# Designing a minibinder against a DUF6445 family protein

The binder covers a largely hydrophobic, strand-rich surface of a DUF6445 family protein from Xanthomonadaceae, bordered by loops that carry charged side chains. Everything said here about structure and binding comes from computation, with nothing measured.

Target sequence, possibly one domain of the protein: MGERLRPAPPPQSHAKFRITLAGDTGRAKVHIDKAHWSGVLYLSRPEDCRGGTEFFRHLPTQSDRAPMTDEELAAAGFASQEQMYREIVSKHTLDDSKWEMTMRVPMRFNRLLMLRPWMWHTAGEAFGNSLEDGRLVYLLFFEVA

Starting binder, 63 residues: MQEKLEEKAKKILKEYESEVEVIVVKGDGRIYIFIVASLPKTDISKEKITQFALDVLNEVLKQ

Backbone model:
Amino acid sequence: MGERLRPAPPPQSHAKFRITLAGDTGRAKVHIDKAHWSGVLYLSRPEDCRGGTEFFRHLPTQSDRAPMTDEELAAAGFASQEQMYREIVSKHTLDDSKWEMTMRVPMRFNRLLMLRPWMWHTAGEAFGNSLEDGRLVYLLFFEVA
Amino acid sequence: MQEKLEEKAKKILKEYESEVEVIVVKGDGRIYIFIVASLPKTDISKEKITQFALDVLNEVLKQ
Repeated sequence: MGERLRPAPPPQSHAKFRITLAGDTGRAKVHIDKAHWSGVLYLSRPEDCRGGTEFFRHLPTQSDRAPMTDEELAAAGFASQEQMYREIVSKHTLDDSKWEMTMRVPMRFNRLLMLRPWMWHTAGEAFGNSLEDGRLVYLLFFEVA
Repeated sequence: MQEKLEEKAKKILKEYESEVEVIVVKGDGRIYIFIVASLPKTDISKEKITQFALDVLNEVLKQ
């Protein structure tokens, strides 16, 4: 907990704006991020905000987060992060029957969400039809310095 | 493309007066909610947002 933090370097999307629109399925995929902390500043207009960041339990493993350390991976029956990612994330990311939502942080204008990126999560519902009313966010990623 | 999105964000921030509401979700299932001072309405910069987030995380991690 006393770790020093710095912005994650490219190719991670630290300090990038992102817009997604209704029908964009890439934002609804359950995933984890390669970072020590992830952040989302919600910037859509108050009247347009919908959804929010969703967190999940992975039902086949009954876990609320990915195993990340070698010890955690071994205890969960994986030889590597690559195997774990393939067998859970790549395999189940769009399969609703494998996930149970445990929490949602509603999107609200000017809300900054900071989260542990190894928690299973989605960006939530995309909305809007253009830059004017779409899901607009600003992304932050930090790593241990 | 990033310049267009940044310009749109700045316009929205000018239209609404509000403080940044911060929610921190830790991997242990705890949620921390902090209400802190507003970001400048017309001066969102990547450096200021990054430093603000670092300050929040450093404060949370002292706990």

The binder's first helix lies across target F17 and F109. Its first strand pairs, backbone to backbone, with target N110 to R116, and its second helix faces target W37, Y138 and F142. Each variant mutates the running best, initially the starting binder, and is compared with it.

## 1. L5V

L5V, in the first helix, moves predicted binding downward. Leucine touches target F17, R18, I19 and L136. Valine keeps F17 and I19 but exchanges the others for L131, and binder Q2 loses its packing against target K16 and F17. The shorter side chain probably lacks the reach for this site. The starting binder stays.

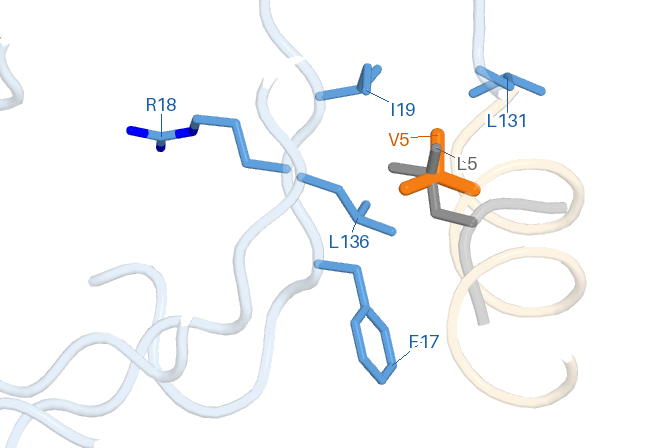
L5V beside target F17, R18, I19, L131 and L136, with the old side chain gray, the new one orange and the target blue. Here and below, any dashes link polar atoms that lie close in one sampled model; the text counts only contacts that most of the models share.

## 2. E15Q, Y16F, V24N and K46E

Together, E15Q, Y16F, V24N and K46E are likely a major setback. Binder E15, in the first helix, loses its salt bridge to target R45. Loop residue 16 loses its packing and its hydrogen bond to target E47, and strand residue 24 leaves target W37 and M114. In the second helix, residue 46 moves from target Y138 to A15. The whole binder shifts, so no single mutation can be blamed. None is kept.

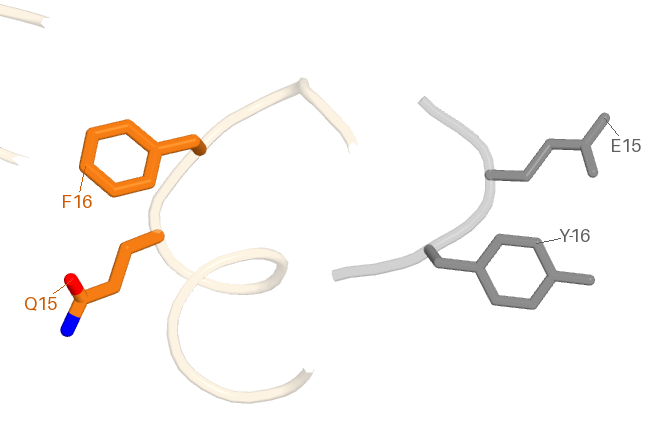
Y16F and E15Q, with the old binder laid onto the new pose and no target residue close enough to draw.

## 3. A37P

The A37P variant's predicted affinity increases. Neither alanine nor proline at this loop position keeps contact with the target, though binder S18 gains a contact with target F109. Proline may stiffen the loop, but the contacts do not really explain the gain. A37P joins the running best.

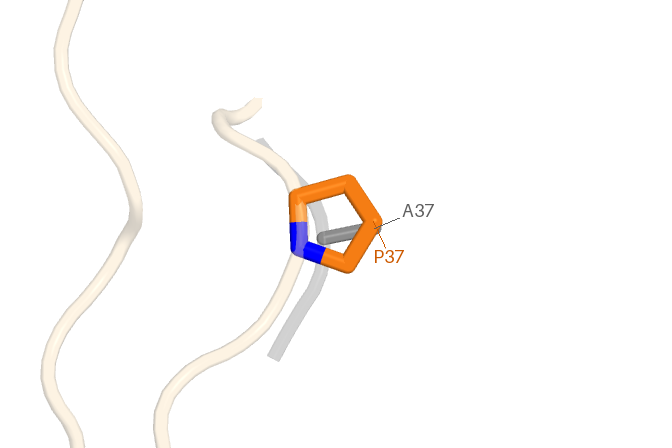
A37P, with no target residue near enough to show.

## 4. E6K

The computed affinity of E6K, set against the running best, comes out even. Both glutamate and lysine rest against target F17 from the first helix, suggesting that this contact cares little about charge. Binder E15 loses its salt bridge to target R45 at no evident cost. The running best is unchanged.

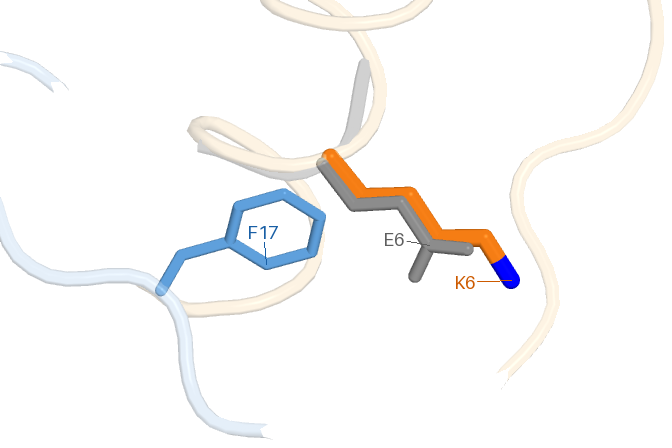
E6K next to target F17.

## 5. T50D and F52L

The T50D and F52L mutant looks like an improvement in the predictions. Both positions lie in the second helix. Threonine hydrogen-bonds to target H14 and touches F142, whereas aspartate hydrogen-bonds to both H14 and Y138. Leucine gives up the phenylalanine's contact with target L112, while binder K46 gains contacts with target A15 and F17. A carboxylate plausibly suits the histidine and tyrosine, but neither mutation is tested alone. Both are carried forward.

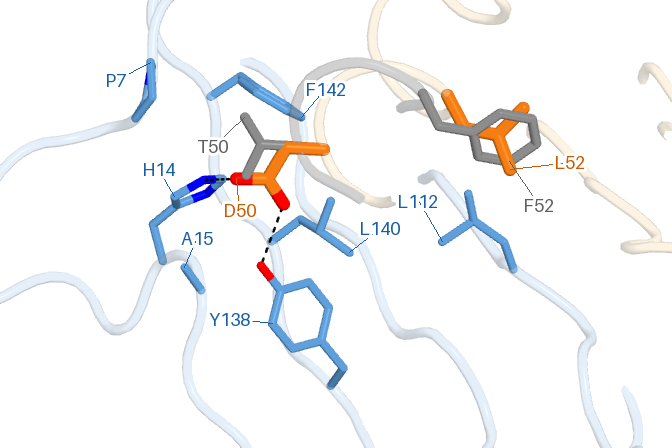
T50D and F52L among target residues including H14, L112, Y138 and F142.

## 6. E6K, I23Y, V36M and N58D

After E6K, I23Y, V36M and N58D, the binder is predicted to hold the target more tightly than the running best does. In the first strand, tyrosine preserves the isoleucine's backbone pairing and its contacts with target R111 and L113. It also reaches V105 and hydrogen-bonds to R111.

Binder K6 still touches target F17, while position 36 in the second strand and position 58 in the second helix remain off the interface. I23Y is the most plausible contributor, although it is not isolated. All four enter the running best.

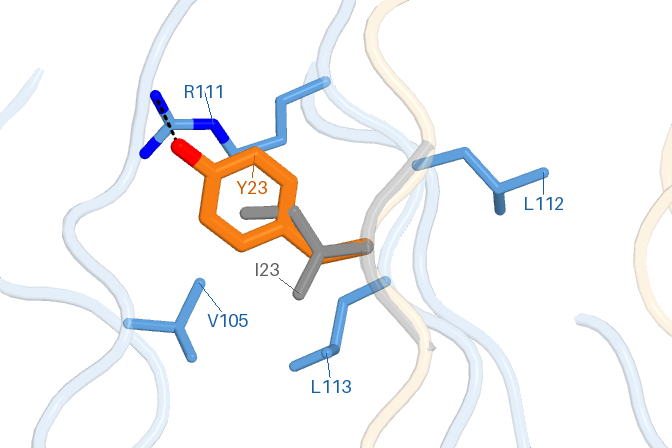
I23Y with target V105, R111, L112 and L113.

## 7. K26D and I49L

With K26D and I49L, the direction of predicted binding is downward. Binder K26, in a loop, lies against target W37, which aspartate only grazes. In the second helix, leucine keeps the isoleucine's contact with target Y138 but trades L140 for L41. Either the short, acidic side chain or the altered branching could be responsible. Neither is kept.

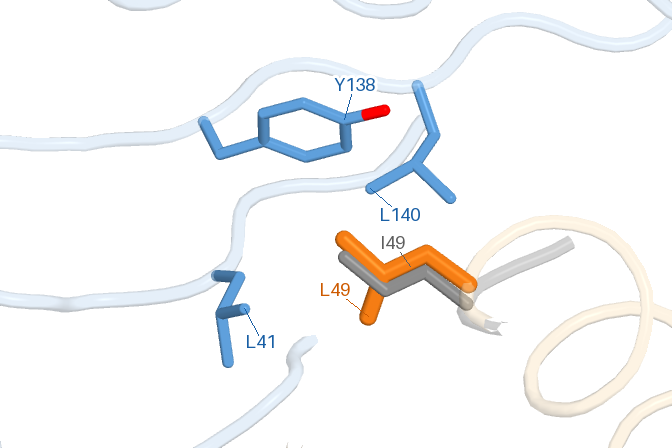
I49L near target L41, Y138 and L140.

## 8. L57R

L57R is likely a severe setback. Leucine in the second helix nestles against target W37 and M114, whereas arginine finds no lasting partner. Binder K26, L54 and L61 lose contacts too. This greasy patch presumably cannot accommodate a long, charged side chain. Leucine stays.

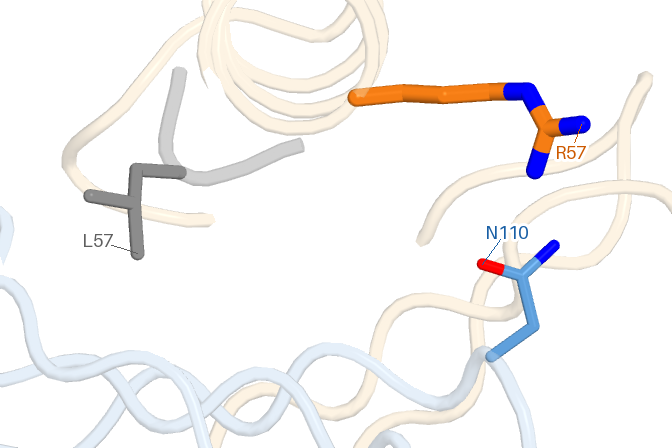
L57R near target N110, with the old binder overlaid on the new pose.

## 9. V20R, K26G, D50I and L54P

With V20R, K26G, D50I and L54P, predicted affinity decreases sharply. Arginine in the first strand reaches target L41 and hydrogen-bonds to N110, which valine only brushes. However, glycine loses target W37, isoleucine loses H14 and F142, and proline loses target L5 and F142. The binder also changes position. Proline may disrupt the second helix, though the causes cannot be separated. The variant is dropped.

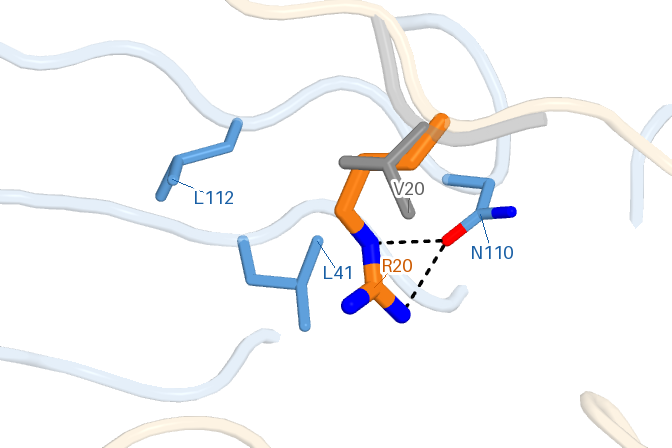
V20R beside target L41, N110 and L112.

## 10. L5E, K6E, K8R and K26Q

The modelled affinity of the L5E, K6E, K8R and K26Q variant comes out level with the running best. Glutamate at binder position 5 retains all of leucine's partners, which valine did not, so reach may matter more there than hydrophobicity. Binder E6 still meets target F17.

Also in the first helix, arginine swaps the lysine's salt bridge to target E132 for a backbone hydrogen bond and approaches the like-charged target R45. Binder Q26 only skims target W37, suggesting that this contact is dispensable here. Nothing is carried forward.

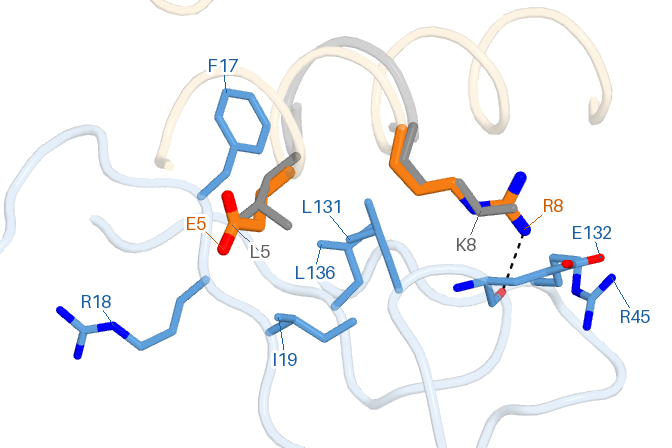
L5E and K8R with target F17, R18, I19, R45, L131, E132 and L136.

## 11. L54F and L57N

In the predictions, the L54F and L57N mutant looks like a step backward. Phenylalanine keeps the leucine's contacts with target L5 and F142. Asparagine touches target L5 and hydrogen-bonds to W37, but no longer covers W37 and M114 as leucine does. Given L57R, lost hydrophobic packing at position 57 is the likelier cause. Both leucines stay.

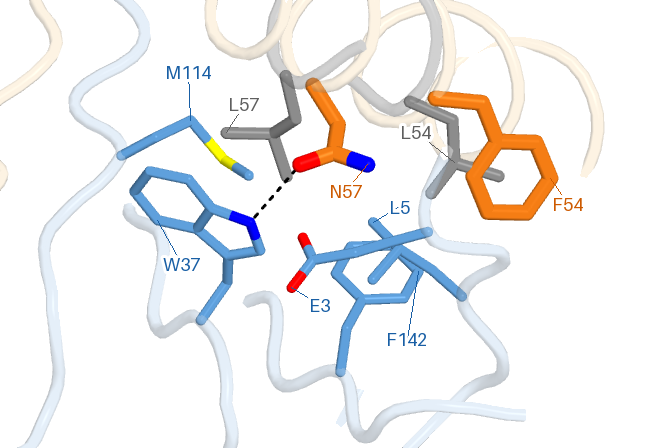
L57N and L54F facing target E3, L5, W37, M114 and F142.

## 12. V25R and L61Y

After V25R and L61Y, the binder is expected to hold on far more loosely than the running best. Valine in the first strand touches target F55, M103, L113 and M119, and pairs with the backbone of M114 and R116. Arginine loses all of this, and the binder moves. In the second helix, tyrosine keeps the leucine's contact with target E3 and adds hydrogen bonds to E3 and W37. These apparently cannot offset a bulky charge at a hydrophobic site. Both mutations are discarded.

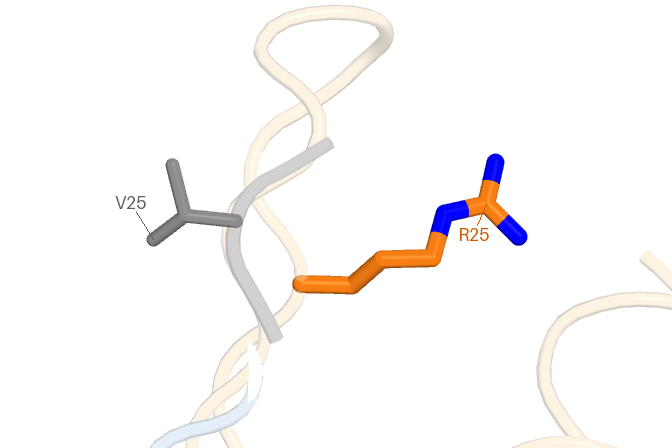
V25R, with the old binder superimposed on the new pose and no target residue within drawing range.

## 13. Y16F and V22P

Y16F and V22P send predicted binding steeply downward. Phenylalanine still touches target R45, P46 and F109, but lacks the hydroxyl that bonds to E47. Proline loses the valine's contact with target L112. The binder shifts, and its backbone hydrogen bonds to target N110 disappear. Proline probably distorts the pairing strand, although Y16F may contribute, as it may in variant 2. Neither is kept.

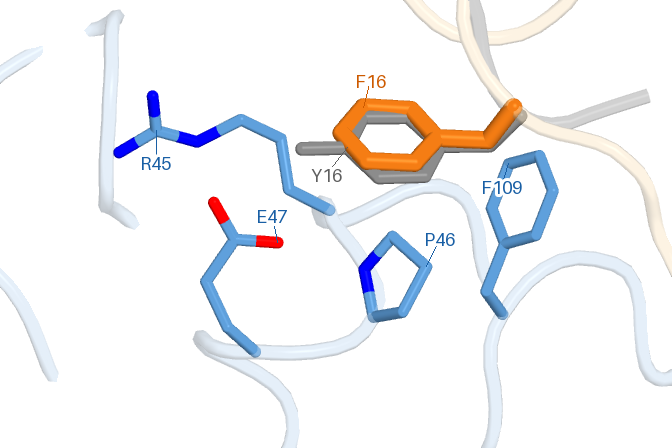
Y16F against target R45, P46, E47 and F109.

## 14. L57K

L57K is likely a large setback. Lysine abandons target W37 and M114 and makes only glancing contact with N110. Alongside the arginine and asparagine variants, this suggests that the site needs a nonpolar side chain. Leucine remains.

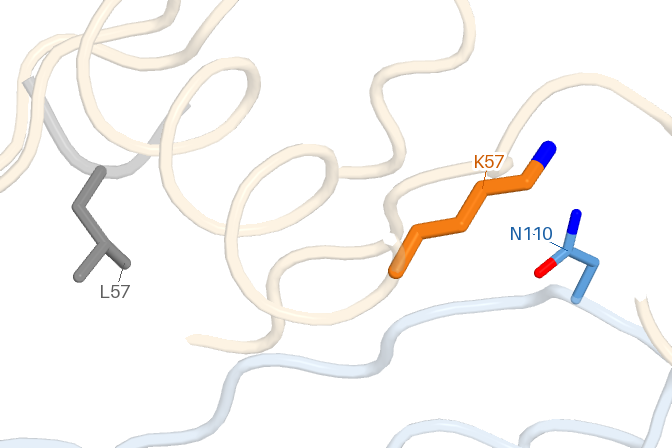
L57K near target N110, with the old binder placed on the new pose.

## 15. E19Q

The E19Q variant's predicted affinity is maintained. The loop glutamate makes a backbone hydrogen bond to target N110, while glutamine is only marginally in contact. Neither that bond nor the charge appears essential alone. The running best stands.

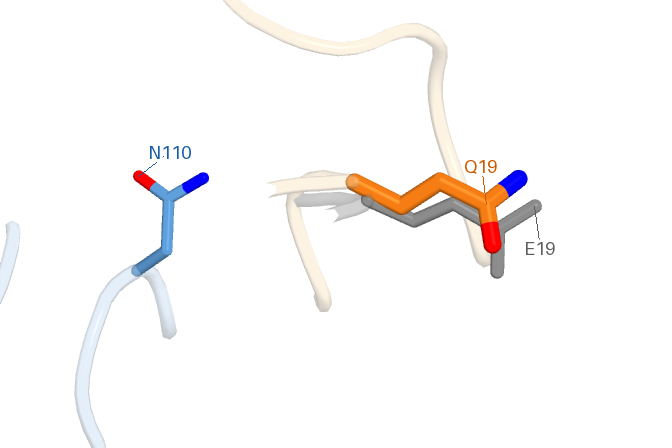
E19Q beside target N110.

## 16. V22Y, Y23D, K26D and I44L

The computed affinity of the V22Y, Y23D, K26D and I44L variant comes out far behind the running best. Position 22 leaves target L112, position 23 loses both its side-chain contacts and its backbone pairing, and position 26 leaves target W37. Loop residue 44 touches target F17 before and after. Disruption of the first strand is the probable cause, with no single mutation isolated. None is retained.

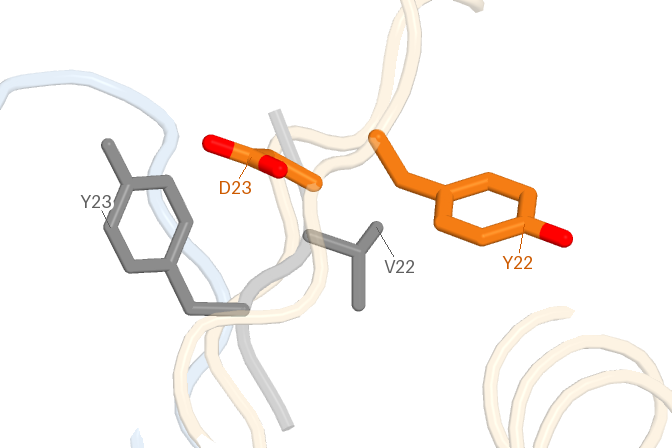
Y23D and V22Y, with the old binder laid over the new pose and no target residue close enough to appear.

## 17. I12V and G27E

The I12V and G27E mutant looks like a big step backward in the modelling. Originally, binder I12 in the first helix contacts target R45 and F109, and loop residue G27 is just within reach of target M119. The variant cannot be placed reliably on the target, so contacts offer no explanation. Valine may be too short, or the loop may need glycine's flexibility. Both mutations are dropped.

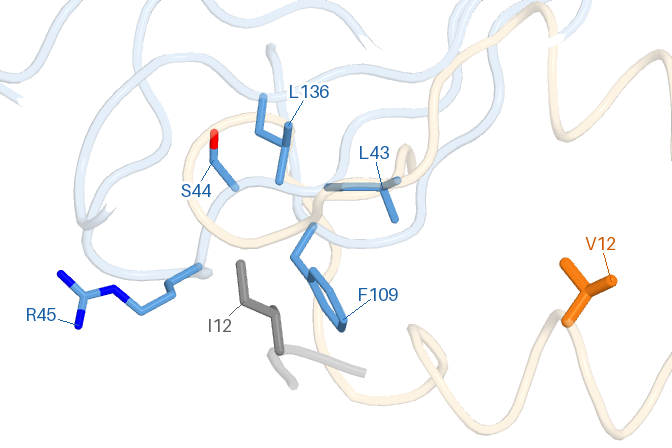
I12V near target L43, S44, R45, F109 and L136, with the variant laid onto the earlier design's pose.

## 18. E21L and Y23W

After E21L and Y23W, the predicted grip is much looser than that of the running best. Binder E21 forms salt bridges with target R108 and R111, and Y23 both touches and hydrogen-bonds to R111. Both strand positions lose all their contacts, including backbone pairing. Leucine cannot complement the arginines and tryptophan may be too bulky, but their effects are not separated. Neither is kept.

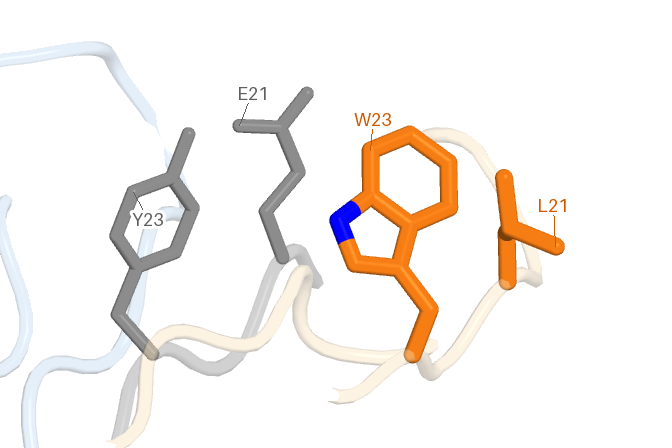
Y23W and E21L, with the old binder overlaid on the new pose and no target residue near enough to draw.

## 19. L54Y

L54Y leaves predicted binding about where it is. Tyrosine touches target L5 and F142, as leucine and phenylalanine do. The site seems to accept a ring without rewarding it, which supports L57N as the problem in variant 11. Leucine stays.

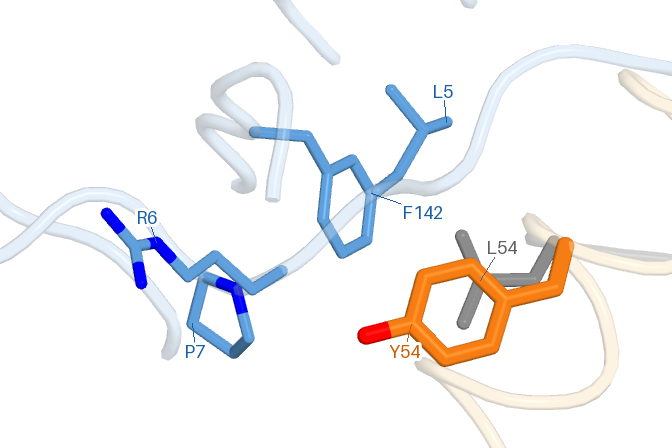
L54Y with target L5, R6, P7 and F142.

## The best design and what the target wants

Variant 6 is the best overall, carrying E6K, I23Y, V36M, A37P, T50D, F52L and N58D. It is predicted to bind far better than the starting binder, with a confidently modelled interface.

Final binder: MQEKLKEKAKKILKEYESEVEVYVVKGDGRIYIFIMPSLPKTDISKEKIDQLALDVLDEVLKQ

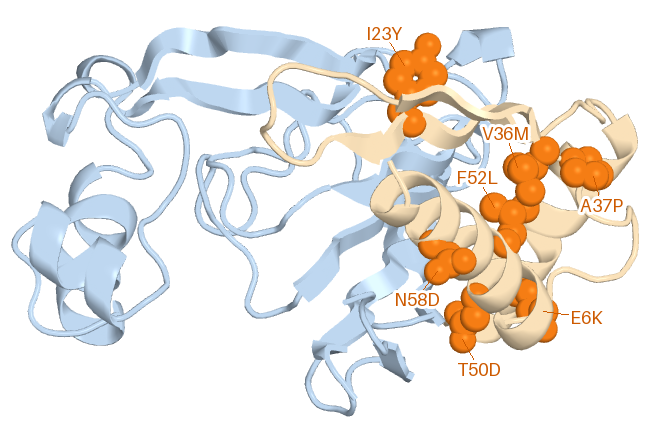
The final complex, with the target pale blue, the binder pale orange and side chains that differ from the start as orange spheres.

The predictions favor an intact binder strand paired with target N110 to R116. Along it, they favor glutamate at 21 for target R108 and R111, valine at 22 against L112, tyrosine at 23 beside V105 and R111, and a compact hydrophobic residue at 25. Most of this evidence comes from combined mutations.

In the second helix, the clearest preference is for binder L57 against target W37 and M114. Binder D50, facing target H14, belongs to an improved combination, and position 54 accepts leucine or tyrosine. In and just after the first helix, the favored designs have a side chain with enough reach at 5 and retain I12 and Y16 against target R45 and F109. Binder positions 6 and 19 tolerate changes of charge.

The predictions argue against shortening binder position 5 to valine, placing positive charge at 25 or 57, and introducing proline into the pairing strand or the second helix.